Tuning a nanobody against an alligator Myb/SANT-like protein

The starting design is a 112-residue nanobody set against a mostly helical surface of a Myb/SANT-like DNA-binding domain-containing protein from Alligator mississippiensis.

Target: MSQKAKASSMELTPQEDDTFDACGHNWTQEELEDLINFWSEERIIDRLESRRNKPVYVEIAKGMQVRGHNRDWTQVYCKIKSLRSAFYRAKDANSF

Starting nanobody: EVQLVESGGGLVQAGGSLRLSCVASGINIRNNFNAWYRQPPGNERDWVATIFLGIIDYADSVKGRFTVSRDNAKNTLYLQMNSLEPEDTATYYCWDYIFQIWGQGTLVTVSS

Backbone model:
Amino acid sequence: MSQKAKASSMELTPQEDDTFDACGHNWTQEELEDLINFWSEERIIDRLESRRNKPVYVEIAKGMQVRGHNRDWTQVYCKIKSLRSAFYRAKDANSF
Amino acid sequence: EVQLVESGGGLVQAGGSLRLSCVASGINIRNNFNAWYRQPPGNERDWVATIFLGIIDYADSVKGRFTVSRDNAKNTLYLQMNSLEPEDTATYYCWDYIFQIWGQGTLVTVSS
């Protein structure tokens, strides 16, 4: 069983960003590692940049579910978007 | 017991080159979200470069002189530093997004 990081209940107030809720909370380190491994496959990474790429997110989510993670395609989509955003914010050195 | 260990720092003359290594243990660094930062003496930590899924972004001050790469067989992230300037003098740190950890740092001193 992966380590369970408790999601901060304070982040889920009614006024918070609804896109955060769409990702699902408590992504474990094991889940993130598996997500990145699926994302990194050559057959996946190029297809994510194409038009009408929903089937690619569904495929990733199916792989996640086979590995025992309870993540659907909308949560996968949202988390991938979140990771891309974090990549461009890394230049803010004091944010870590 | 996830760890990042930097090495390869040292004293080098301006115009010279160094390659820094960041060896990961307890995690697989392949395709991972990693970065290099540096802290000049007496100054705040500055971002140097970020790598994720083969996409690399560099600070303007190092673009064209520094190159990030990964060796998956050795579970190691590299920073190749060319055309070094005294202003590049700093302790260099690697960082991992998934575990939110830093290495201990490796000192680079560039003399004029």

Every structure and binding outcome here is computed, and nothing has been measured. Residues are numbered sequentially along each chain, without an antibody numbering scheme.

The binder's F33 in CDR1 and T50, F52 and I55 in CDR2 gather around target F87. Nearby, binder N31 hydrogen-bonds to target S40, and binder L53 rests on target W39 and S40. CDR3 reaches from target Q29 to F96, while the framework meets target A90, K91, N94 and F96. Each design below changes the parent, the best nanobody so far.

1. Does the F52W, L53V design gain or lose affinity relative to the parent? It is predicted to lose a great deal. Binder F52 sits among target I36, W39, L83 and F87, and the new design finds no reliable pose. Tryptophan may be too bulky there, though shortening L53 could also contribute.

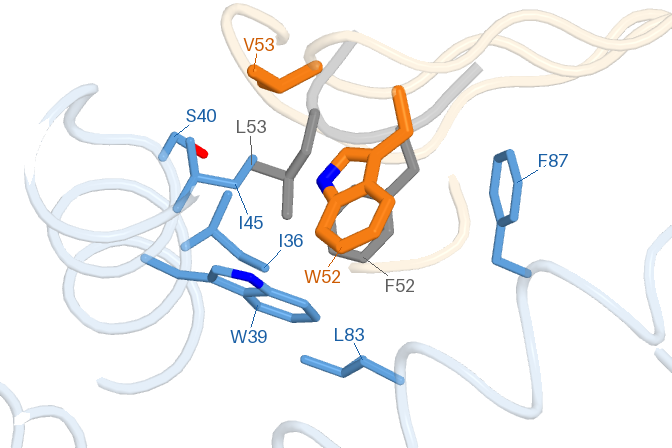
F52W and L53V near target I36, W39, S40 and F87, with old side chains gray, new ones orange and target residues blue. Each close-up shows one of several predicted models, with close polar atoms joined by dashes; only those that persist from model to model count as bonds in the text.

2. Following I51M and W95K, how does the binder compare with the parent? Its modelled binding is far worse. Binder I51 only grazes target F87, but W95 lies against target F96. No convincing complex forms, perhaps because a charged lysine is a poor substitute for that aromatic surface.

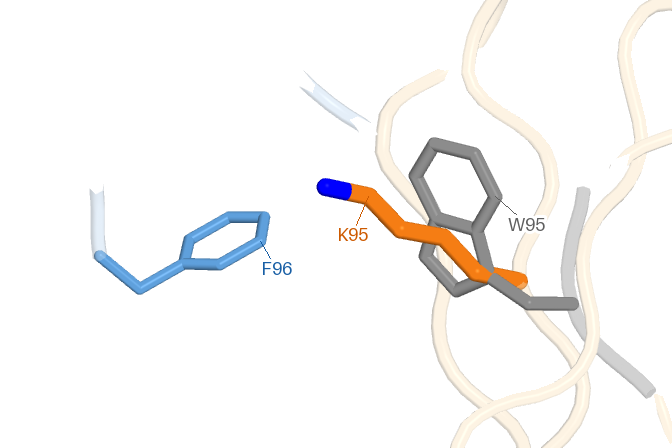
W95K beside target F96.

3. Do R30E and F52W tend to improve or spoil binding? They spoil it badly in the prediction. Binder R30, whose charge is reversed, hardly meets target N37. Both designs carrying F52W lack a dependable pose, which casts suspicion on the larger ring without isolating it.

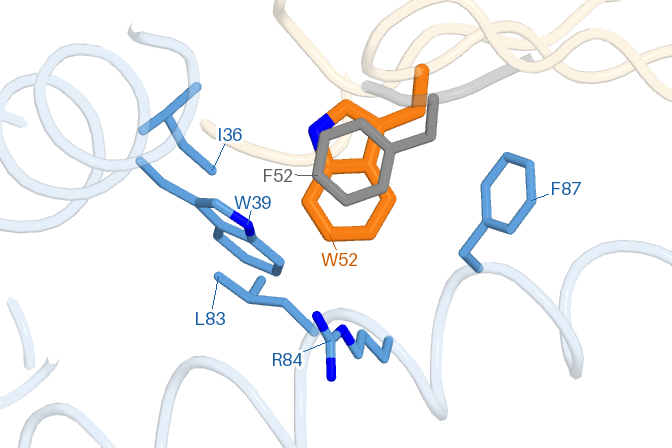
F52W among target I36, W39, L83 and F87.

4. Do F33V and I55P sacrifice binding strength? Yes, predicted strength falls sharply. Both original side chains lean on target F87, with binder F33 also covering target A86, and the new placement is uncertain. Valine offers less surface than phenylalanine, and proline may distort CDR2.

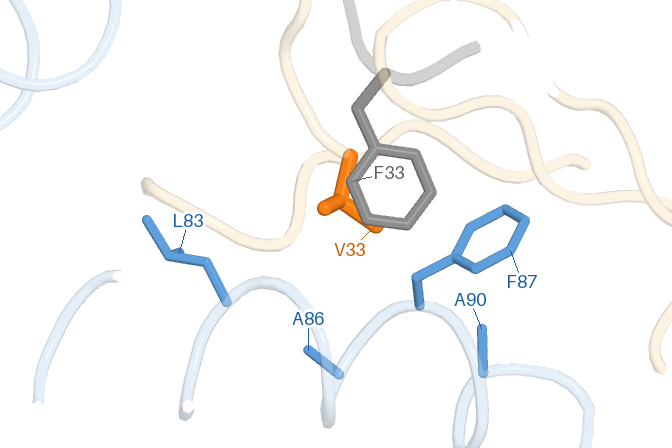
F33V near target L83, A86, F87 and A90.

5. Do I55K, D57E and I98V compromise binding? No, they are expected to strengthen it. Binder K55 keeps the contact with target F87, and the longer E57 now settles against target F87 and Y88. Binder V98 holds target Q29 and L32 but releases I36. Glutamate's extra reach may explain the gain, and all three changes enter the parent.

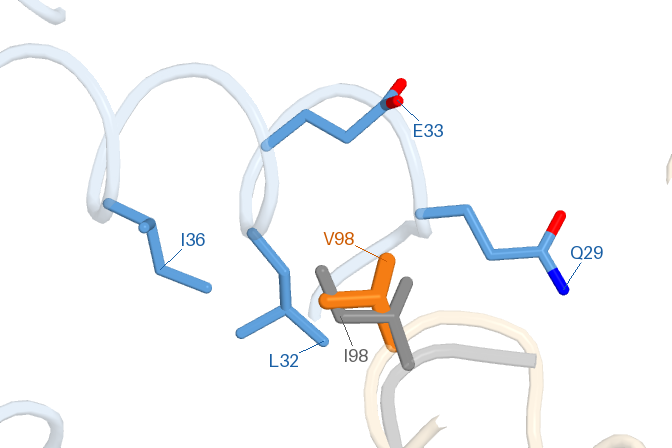
I98V beside target Q29, L32, E33 and I36.

6. Are N32R and F99G positive, negative or neutral for affinity? Most likely positive, by the prediction. Where binder N32 only brushes target I36, arginine forms a salt bridge with target E33. Glycine gives up most of binder F99's contact with target Q29 and E33. A positive charge plausibly suits this acidic spot better than a ring, and both changes carry forward.

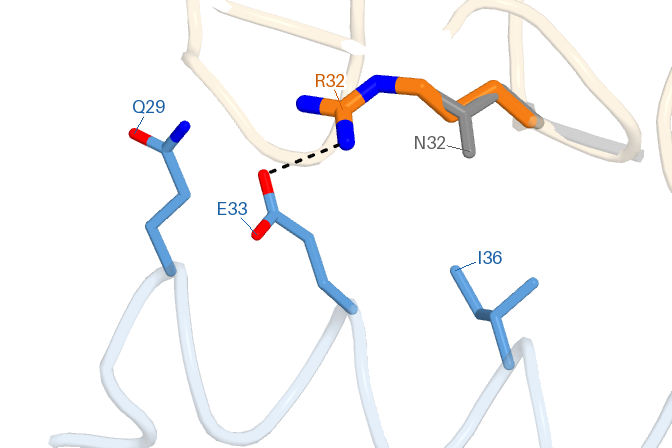
N32R near target Q29, E33 and I36.

7. Does affinity rise or fall with F33V and G99E? Computed affinity falls steeply. Binder V33 only skims target A86 and F87, where phenylalanine sits snugly, and E99 adds no real contact. Elsewhere, binder F52, E57 and Y97 lose target I36, Y88 and F96 respectively, suggesting a wider loosening.

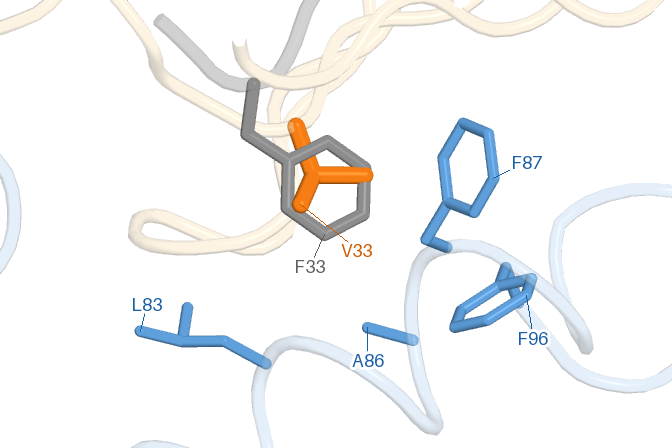
F33V with target L83, A86, F87 and F96.

8. After I27Y and K55V, how does binding compare with the parent's? It is predicted to be worse. Binder position 27 stays peripheral. In this parent, K55 hydrogen-bonds to target Y88 while lying along target F87. Valine preserves only the nonpolar contact, which may account for the decline.

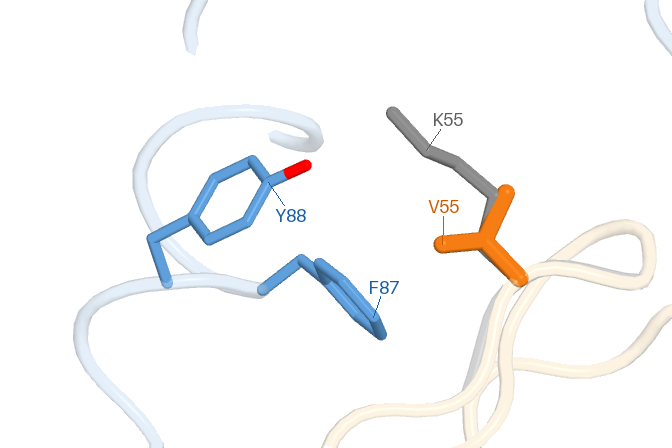
K55V beside target F87 and Y88.

9. Do N31Q and Y97W help or harm binding? They do considerable harm in the model. Binder Q31 still touches target S40 but loses the hydrogen bond. Binder W97 keeps target L83 and trades A86 and F96 for L32. Both changes look conservative, but each enlarges a side chain where geometry may matter.

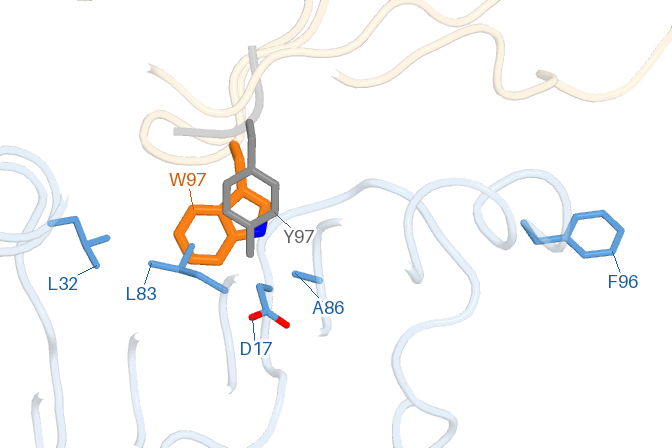
Y97W among target L32, L83, A86 and F96.

10. Is binding strength sacrificed by T50N, V98I and G99F? Yes, modelled strength drops. Restoring binder I98 and F99 adds contact around target Q29, E33 and I36. Binder N50 hydrogen-bonds to the target F87 backbone but leaves target A90, whose backbone bond to binder Y37 also disappears, and binder W95 parts from target F96. Target K91 gains a salt bridge with binder E57, but also a like-charged neighbor in binder K63. The losses seem to outweigh the additions.

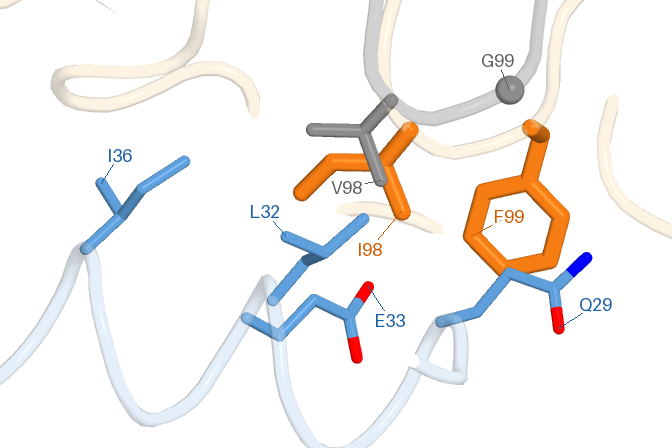
V98I and G99F near target Q29, L32, E33 and I36.

11. Is binding compromised by N31Y and F52L? Yes, it is predicted to weaken. Binder Y31 lies against target N37 and S40 without asparagine's hydrogen bond. Binder L52 retains target W39, L83 and F87 but no longer reaches I36. Either loss could be responsible.

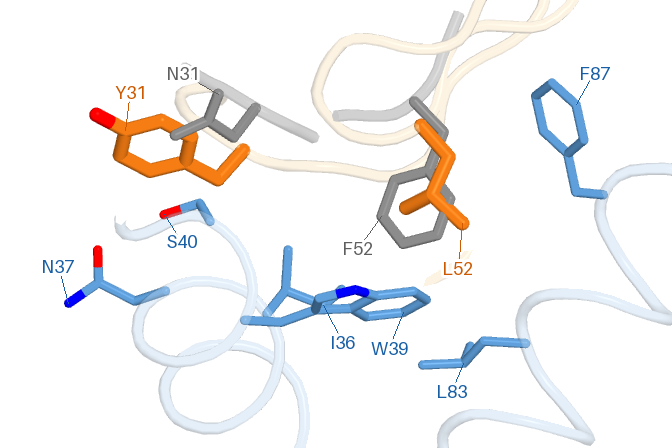
F52L and N31Y with target I36, N37, W39, S40 and F87.

12. How do N31Y and Y97P rate for affinity: positive, negative or neutral? Most likely strongly negative, as computed. No trustworthy pose emerges. Proline removes the ring that spans target L83, A86 and F96 and may bend CDR3, while target S40 again loses its asparagine partner.

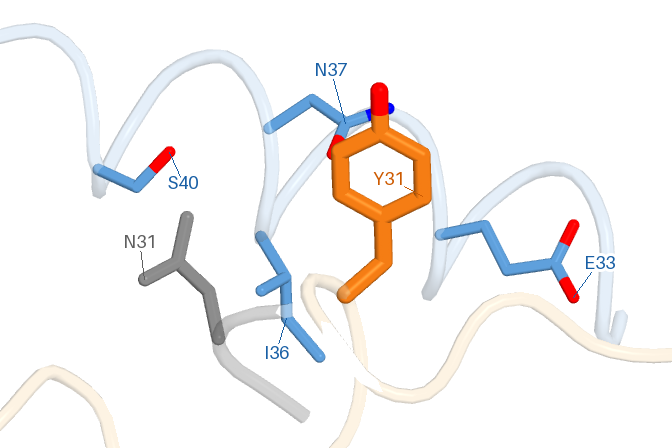
N31Y, laid onto the parent's pose, near target E33, I36, N37 and S40.

13. Does the F33Y, I51F design gain or lose affinity? It loses heavily in the prediction. Binder Y33 gains a hydrogen bond to the target F87 backbone but leaves target A86, and F51 makes no lasting contact. The pose shifts: binder N31 bonds to target N37, while binder T50, E57 and W95 lose target A90, Y88 and F96 respectively. The new hydrogen bonds apparently cannot repay the lost packing.

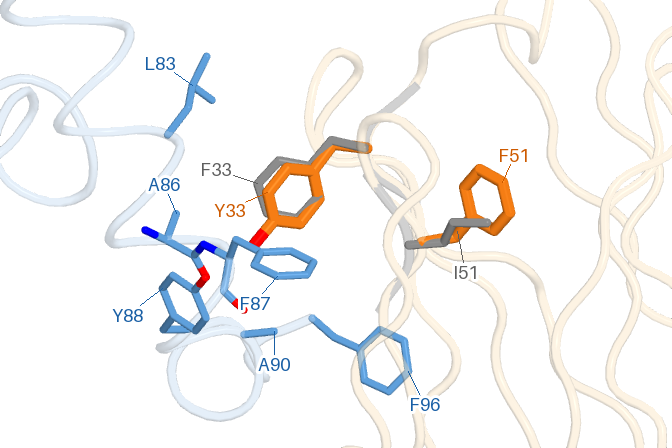
F33Y and I51F near target A86, F87, Y88 and A90.

14. With I27H and V98Y, how does the design compare with the parent? It is expected to bind worse. Binder H27 loses an already faint contact, and Y98 meets target Q29 and L32 just as valine does. The cost may be indirect, since binder R32 loses its salt bridge to target E33, and binder N31 and E57 lose packing against target S40 and Y88.

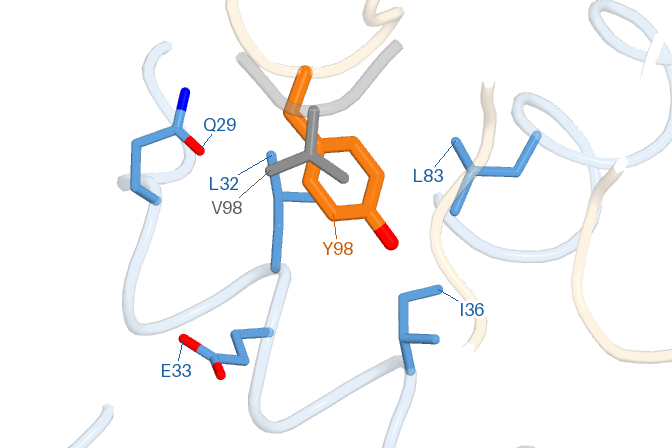
V98Y beside target Q29, L32, E33 and I36.

15. Do N31S and F33D improve or spoil binding? They severely spoil predicted binding. The design has no well-defined placement. Aspartate brings a charge to the nonpolar patch at target A86 and F87, which is probably costly, and serine may be too short to bond with target S40.

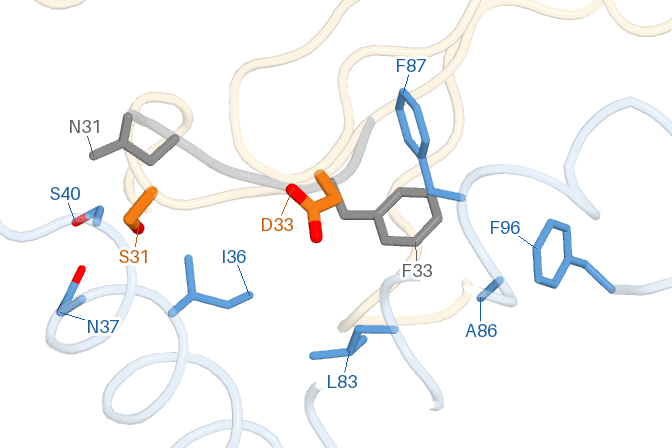
N31S and F33D, laid onto the parent's pose, near target S40, A86 and F87.

16. Do N31G and L53T cost binding strength? Yes, the computed cost is large. Glycine has no side chain to bond with target S40, and binder T53 keeps target W39 but lets go of S40. Both changes thus loosen the same spot, and a new contact between binder W102 and target F96 does not appear to compensate.

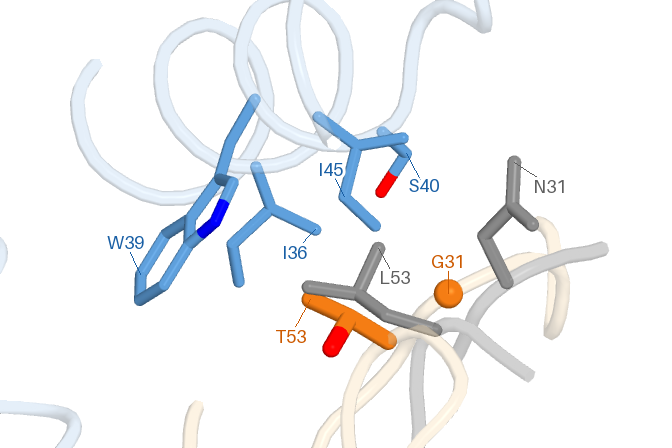
L53T and N31G with target I36, W39, S40 and I45.

17. Do G54R and G99H compromise binding? No, modelled binding strengthens. Where glycine has no stable contact, binder R54 lies along target I45 and forms a salt bridge with target D46. Binder H99 rests on target Q29 and hydrogen-bonds to target E33. Binder R32 exchanges its salt bridge for contact with target I36 and a hydrogen bond to target N37. Both new side chains find acidic partners, a plausible source of the gain, and both join the parent.

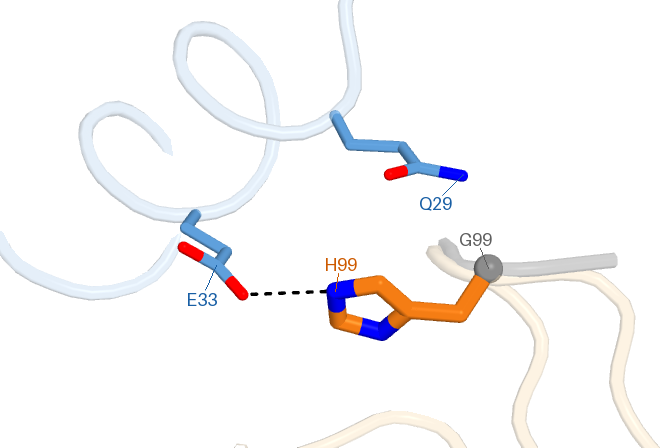
G99H beside target Q29 and E33.

18. Are N31H and L53V positive, negative or neutral for affinity? Most likely very negative, by the prediction. Binder V53 keeps leucine's partners, target W39, S40 and I45. Binder H31, however, disengages from target S40, and R32 loses its bond to target N37, so the lost polar contacts are the likelier cause.

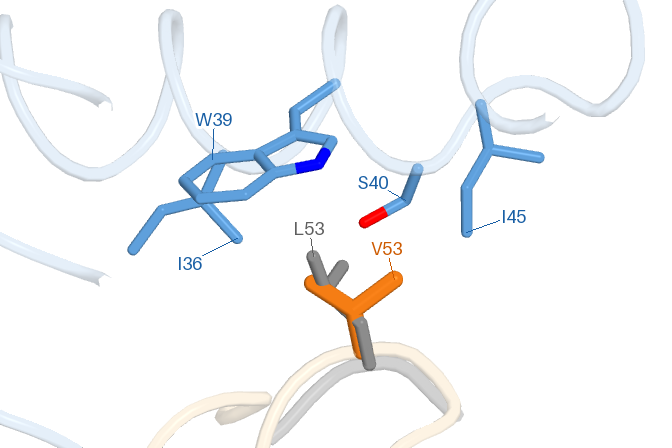
L53V near target I36, W39, S40 and I45.

The best overall is design 17, which carries N32R, G54R, I55K, D57E, I98V and F99H relative to the start. It is predicted to bind far better than the starting nanobody, with a confidently modelled interface.

Final nanobody: EVQLVESGGGLVQAGGSLRLSCVASGINIRNRFNAWYRQPPGNERDWVATIFLRKIEYADSVKGRFTVSRDNAKNTLYLQMNSLEPEDTATYYCWDYVHQIWGQGTLVTVSS

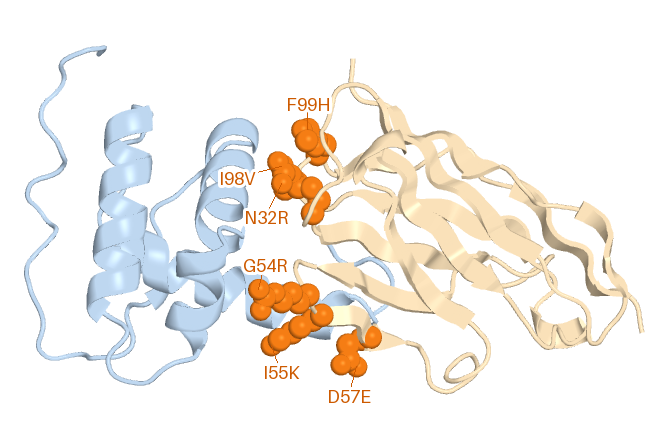
The final complex, with the target pale blue, the binder pale orange and side chains that differ from the start as orange spheres.

So what does this target want? The predictions favor an aromatic core, with binder F33, F52 and Y97 covering target I36, W39, L83, A86 and F87. Around it, binder T50, Y37 and W47 hold target A90, W95 meets target F96, and L53 rests on target W39. They also favor asparagine at binder position 31 for its hydrogen bond to target S40. Every design replacing it fares worse, though always with another change alongside.

At the rim, the predictions favor polar side chains with reach: binder R54 for target D46, H99 for target E33, R32 for target E33 or N37, and K55 and E57 along target F87 and Y88. A compact valine suffices at binder position 98. They argue against resizing the core rings, putting charge or proline into that core, and accepting a new hydrogen bond at the price of established packing.